The target is a VapC family toxin of a type II toxin-antitoxin system from Hyphomicrobiales.

Target sequence: MAGQNKPKIYLDTCFVLDWLTGNQGRGDAHDVGGIISELCSDRFIGVTSVITKLEVLECKNDPTMWAVWQRLQARSNFQVLPVLDRIGDCAYKIRNFYQAQKDAGAITKKAPQVPDTIHIATAIHAGCDYMVTSDAGRMDSKHLSPLELNGMVANLWPLRIERPRAVQTALNI

Starting minibinder, 82 residues: SILTEEEYKESLAEFVRRMLGMWLPRLQAAAARASGKRREAIEALIAQVKDVLEATKNPALADETFDFLYANAGETSELTRN

All structures and outcomes are computed rather than measured, with each effect drawn from a comparison of predicted interfaces.

Round 1 applies Y8R/F66D to the starting design, and predicted binding is weaker. Aromatic side chains on binder helices 1 and 3 become charged ones. Neither the start nor the variant has a reliable placement on the target, so contacts cannot explain the loss. The start remains the running best.

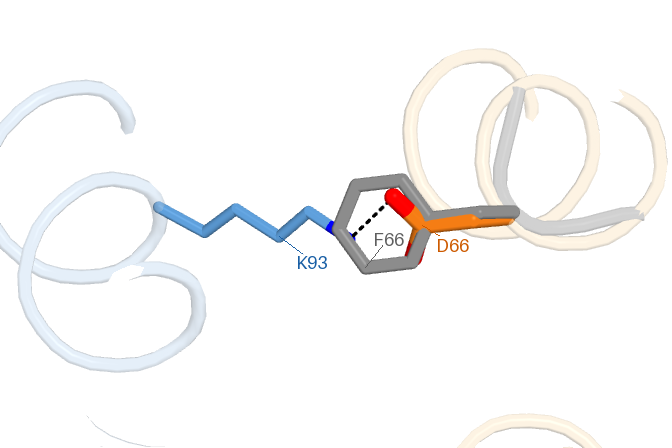
F66D near target K93, with the old binder laid onto the new pose, the old side chain in gray, the new one in orange and target residues in blue. The close-ups each come from a single predicted structure, whose polar contacts are dashed; the discussion ignores those that don't recur across predictions.

Round 2 tries D63W, which gives a poorer predicted binder. A small acidic side chain on binder helix 3 becomes a bulky aromatic one. The pose is uncertain before and after, leaving the cause open, and the mutation is dropped.

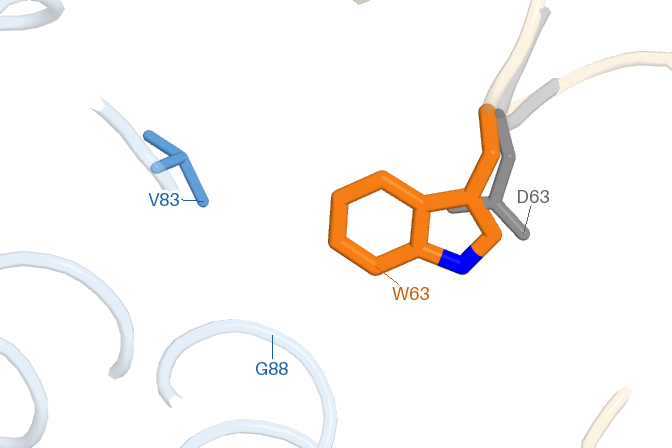
D63W with target V83 and G88, the old binder laid onto the new pose.

In round 3, E78R leaves predicted binding about the same. The charge reverses at this position on binder helix 3, but the arginine finds no consistent partner on the target. The running best does not change.

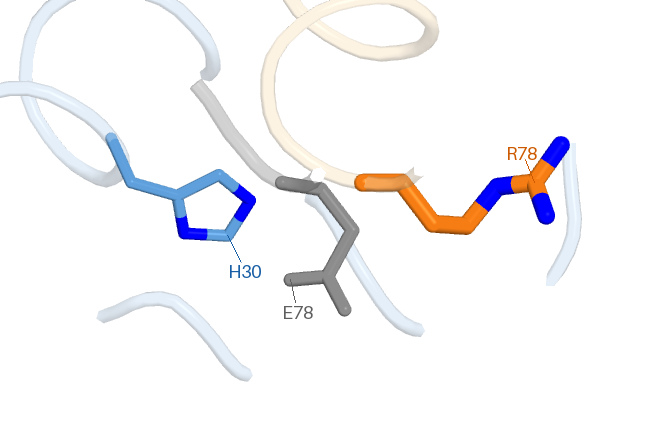
E78R shown with target H30.

Round 4 brings L12K/D67E, and the design is predicted to bind worse. Binder helix 1 trades a hydrophobic side chain for a positive charge, while an acid on helix 3 grows by one methylene. Without a dependable pose, neither mutation can be tied to a contact, and both are discarded.

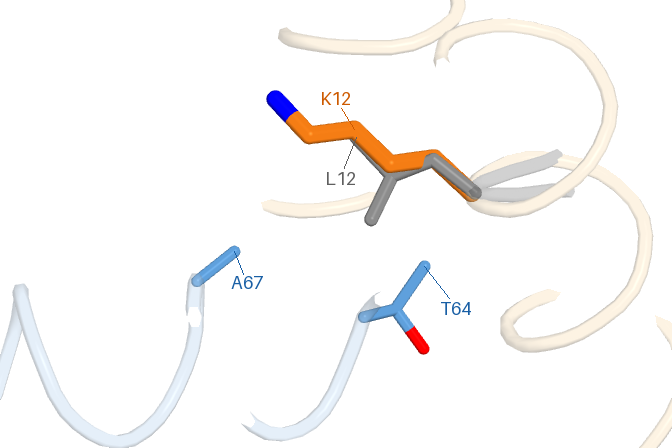
L12K with target T64 and A67, the old binder superimposed on the new pose.

With F15L in round 5, predicted binding is weaker. This position on binder helix 1 stays hydrophobic but loses its ring and some volume. That surface may matter, although the placement is too uncertain to show how. The binder keeps F15.

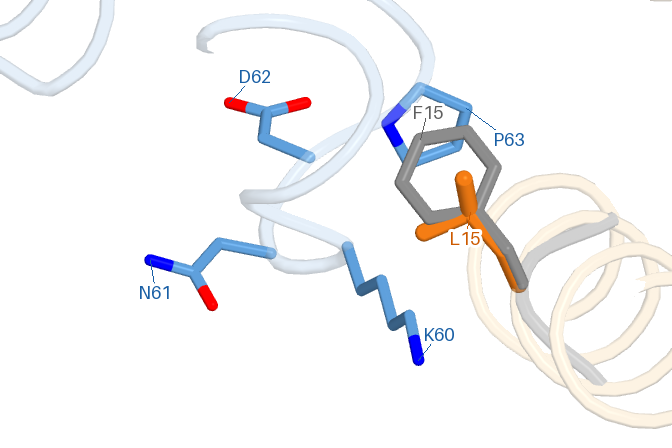
F15L with target K60, N61, D62 and P63, the old binder laid onto the new pose.

Round 6 tests I2V/L12I, and the result is a poorer predicted binder. Both mutations are conservative, shortening a side chain in the binder's N-terminal loop and moving a branch point on helix 1. The pose is still unsettled and offers no explanation, and the start stays the running best.

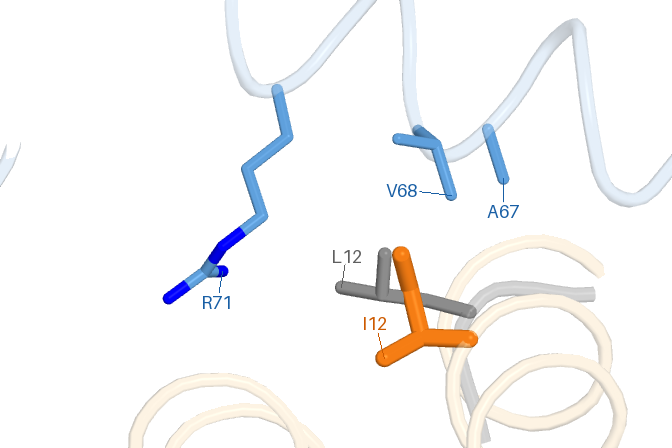
L12I alongside target A67, V68 and R71.

Round 7 introduces Y70M, and predicted binding is far stronger. The binder now has a well-defined placement. Its M70, on helix 3, lies against target W19, I36 and C40, and its backbone hydrogen-bonds to target S37. A flexible, nonpolar methionine plausibly fits this hydrophobic patch between target helices more easily than a rigid tyrosine with a polar tip. The Y70M design becomes the running best.

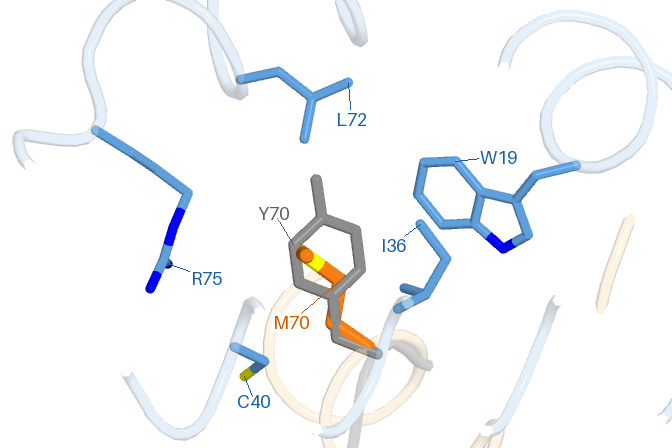
Y70M among target W19, I36, C40, L72 and R75.

Round 8 adds V49I/E78R, and the modelled interface improves. Binder position 49, on helix 2, has no lasting contact with the target as either valine or isoleucine. Binder R78 only grazes target L171, where E78 had no regular partner. These contacts explain little. E78R alone was neutral in round 3, but that design lacked M70, so the gain cannot be assigned to V49I. Both mutations join Y70M in the running best.

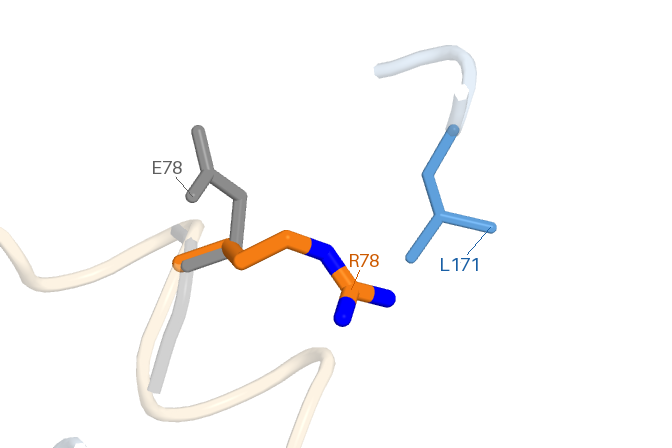
E78R shown with target L171.

In round 9, the Y8F variant is predicted to bind worse. On binder helix 1, Y8 rests against target A67 and Q70, whereas F8 retains only A67. Nearby, binder S11 shifts from target P63 to T64, and binder F15 loses target T64. Since only the hydroxyl is removed, it probably helps the ring reach the polar target Q70 and seat the helix. The tyrosine stays.

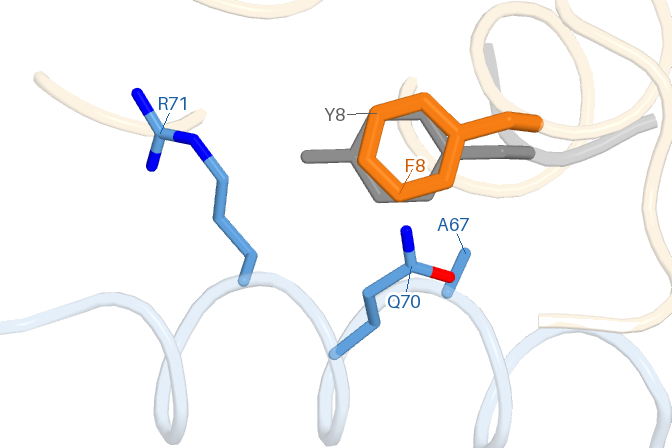
Y8F beside target A67, Q70 and R71.

Round 10 combines G74R/R81N, and the modelled interface deteriorates sharply. On binder helix 3, the G74 backbone hydrogen-bonds to the backbone of target G33 and to target S37. R74 gives up these bonds for packing and a salt bridge with target E38. In the binder's terminal loop, N81 loses the contact with target H30 and the salt bridge with target D31 that R81 made.

Elsewhere, binder M70 loses target I36 and L72, and binder D63 no longer packs against target R71, although binder F15 gains target W19. A likely reading is that a long side chain at position 74 prevents the close approach of helices that glycine allows, but this round does not separate the mutations. Neither is kept.

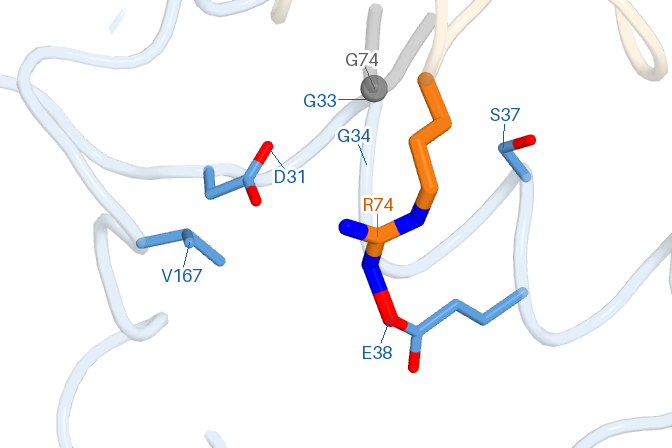
G74R with target D31, G33, G34, S37, E38 and V167.

Round 11 makes A73S, giving a better predicted binder. On binder helix 3, S73 preserves the alanine's contact with target G33 and its backbone hydrogen bond to target S37. It adds a hydrogen bond to target W19 and packing against target I36. Serine seems small enough for this tight spot while offering a partner to the tryptophan's indole NH.

Binder F15 also gains target M65, binder M22 gains target T21, and binder S11 moves from target P63 to T64. Binder S77 loses its hydrogen bond to the backbone of target H30. A73S is carried forward, so the running best is now V49I/Y70M/A73S/E78R.

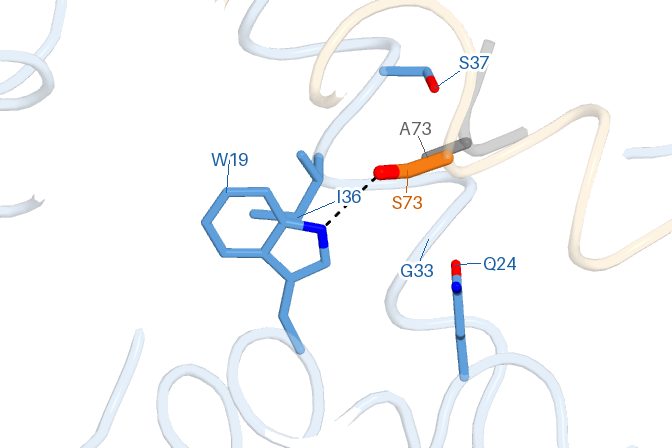
A73S among target W19, Q24, G33, I36 and S37.

Round 12 places Y8R/M22R on binder helix 1, and predicted binding is weaker. Binder R8 still lies against target A67 and Q70, but R22 only brushes target L20, T21 and G22, where M22 packed against T21. Binder S1 gains a hydrogen bond to target Q70, and binder S11 loses target T64. Charged side chains may pack less well here than those they replace, though either mutation could be responsible. The pair is dropped.

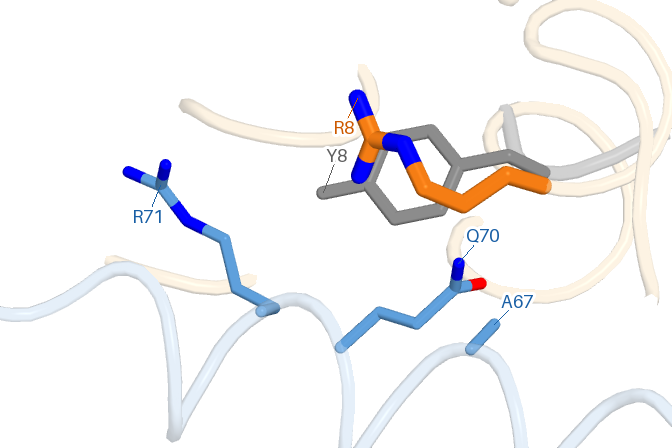
Y8R beside target A67, Q70 and R71.

In round 13, S77A makes no appreciable difference to predicted binding. On binder helix 3, the serine's glancing contact with target D31 gives way to alanine packing against target H30, while binder L69 loses target W19. The hydroxyl at position 77 appears dispensable, and the running best stands.

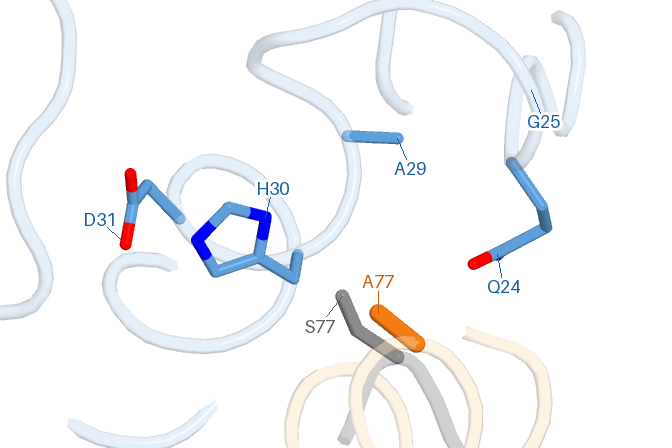
S77A near target Q24, G25, A29, H30 and D31.

Round 14 tries L3M/S11Q, and the design is predicted to bind about as well as the running best. In the binder's N-terminal loop, M3 covers target W66 and A67 just as L3 does. Binder Q11 keeps the serine's contact with target T64, reaches target P63 and hydrogen-bonds to the T64 backbone, but binder L69 loses target W19. The added contacts bring no net benefit, and neither mutation is retained.

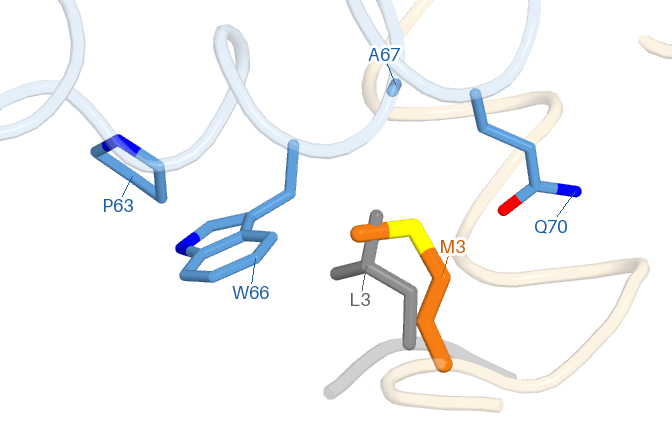
L3M with target P63, W66, A67 and Q70.

With E14S/S77Q in round 15, predicted binding is essentially unchanged. Shortening binder E14 to serine leaves only a faint contact with target T64. Binder Q77 extends to target Q24 and D31 and hydrogen-bonds to the backbone of target H30, V32 and G33. Meanwhile, binder M22 loses target T21 and binder L69 loses target W19. The new polar bonds may be offset by lost packing, or may be worth little on a surface open to water. The pair is not carried forward.

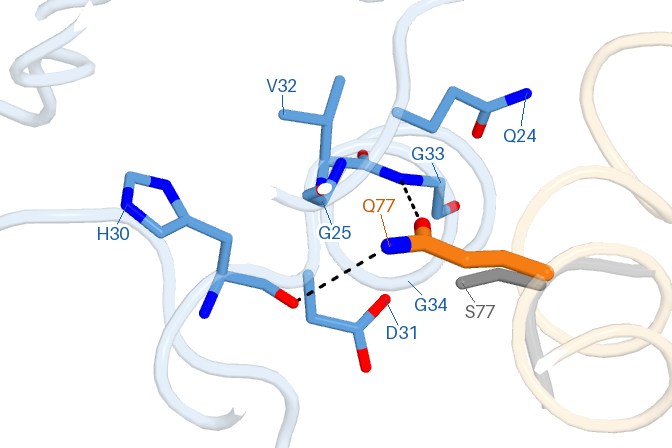
S77Q with target Q24, G25 and the stretch from H30 to G34.

Round 16 tests D67W, and the modelled interface is neither better nor worse. Binder helix 3 exchanges a salt bridge with target R71 for tryptophan packing against target C40. Binder D63 also stops packing against target R71, binder M19 gains target G22, and binder S11 moves from target T64 to P63. Position 67 seems to accept quite different chemistry, and the running best keeps its aspartate.

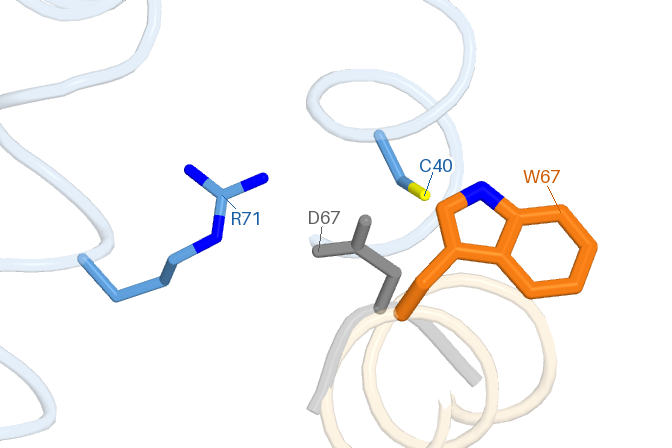
D67W shown with target C40 and R71.

Round 17 takes R81N alone, and predicted binding holds level. The binder's terminal loop loses its salt bridge with target D31, and the asparagine finds no stable replacement, so that bridge appears to contribute little. This points to G74R as the main cause of the large loss in round 10, with the caveat that the design has since gained A73S. The binder retains R81.

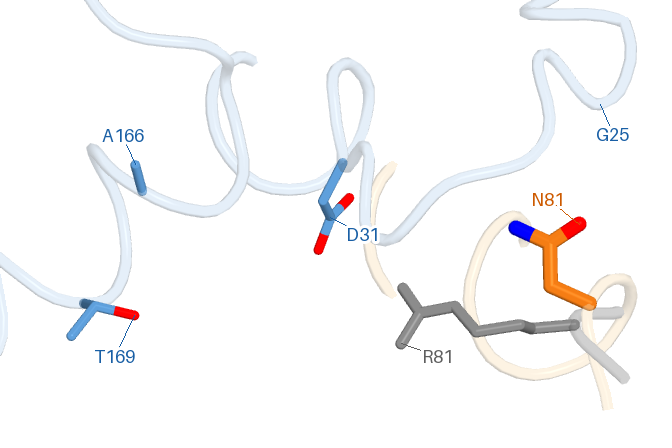
R81N near target G25, D31, A166 and T169.

Round 18 makes L12Q, and the design is predicted to bind far worse. On binder helix 1, L12 sits against target A67, V68 and R71, while Q12 reaches only R71. Binder F66 also loses target L72. Glutamine is close to leucine in size, so the likely problem is a polar amide facing a nonpolar part of the target helix, with neighbouring packing loosened as a result. The mutation is discarded.

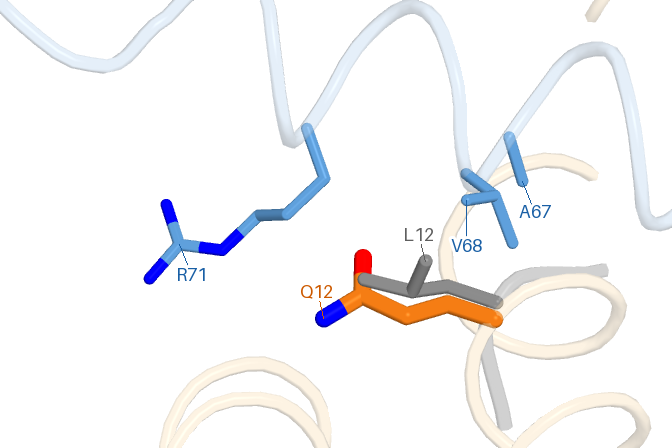
L12Q alongside target A67, V68 and R71.

The best design overall is the one from round 11, V49I/Y70M/A73S/E78R. It is a far better predicted binder than the start, and its interface is modelled with confidence.

Final sequence: SILTEEEYKESLAEFVRRMLGMWLPRLQAAAARASGKRREAIEALIAQIKDVLEATKNPALADETFDFLMANSGETSRLTRN

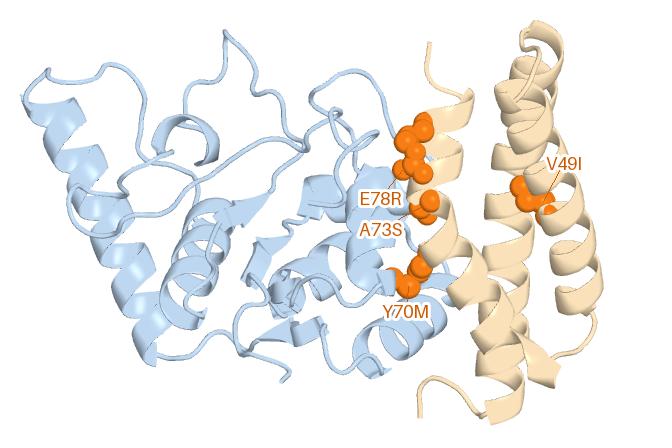
The whole final complex, with the target in pale blue, the binder in pale orange and the side chains that differ from the start as orange spheres.

The predictions favor a binder that covers the target's hydrophobic helical surface with helices 1 and 3. On helix 3, the clearest preference is for methionine over tyrosine at position 70. In the final complex, binder M70 touches target W19, I36, L39, C40, L72 and R75. Binder F66 extends this patch over target W19, V68, R71 and L72, though it was never mutated alone. Next to it, small residues are favored where the backbone of binder M70, A71, S73 and G74 hydrogen-bonds to target S37. Serine at 73 adds a bond to target W19, and glycine at 74 appears to let the helix lie close to target G33.

On binder helix 1, the predictions favor leucine at 12 against target A67, V68 and R71, and tyrosine over phenylalanine at 8 against target A67 and Q70. Binder F15 covers target L20, M65 and V68, although the evidence for its ring comes from a round without a reliable pose. Binder I2, L3, M19 and M22 supply further nonpolar packing.

Binder positions 67, 77 and 81 are more tolerant, and the extra hydrogen bonds or lost salt bridges tried there leave predicted binding about the same. Binder I49 and R78 are favored as a pair, for reasons the contacts do not reveal. What the predictions argue against is a polar side chain at binder position 12, removal of the hydroxyl at 8, a return to tyrosine at 70 and, most likely, bulk at 74, even when it brings a new salt bridge.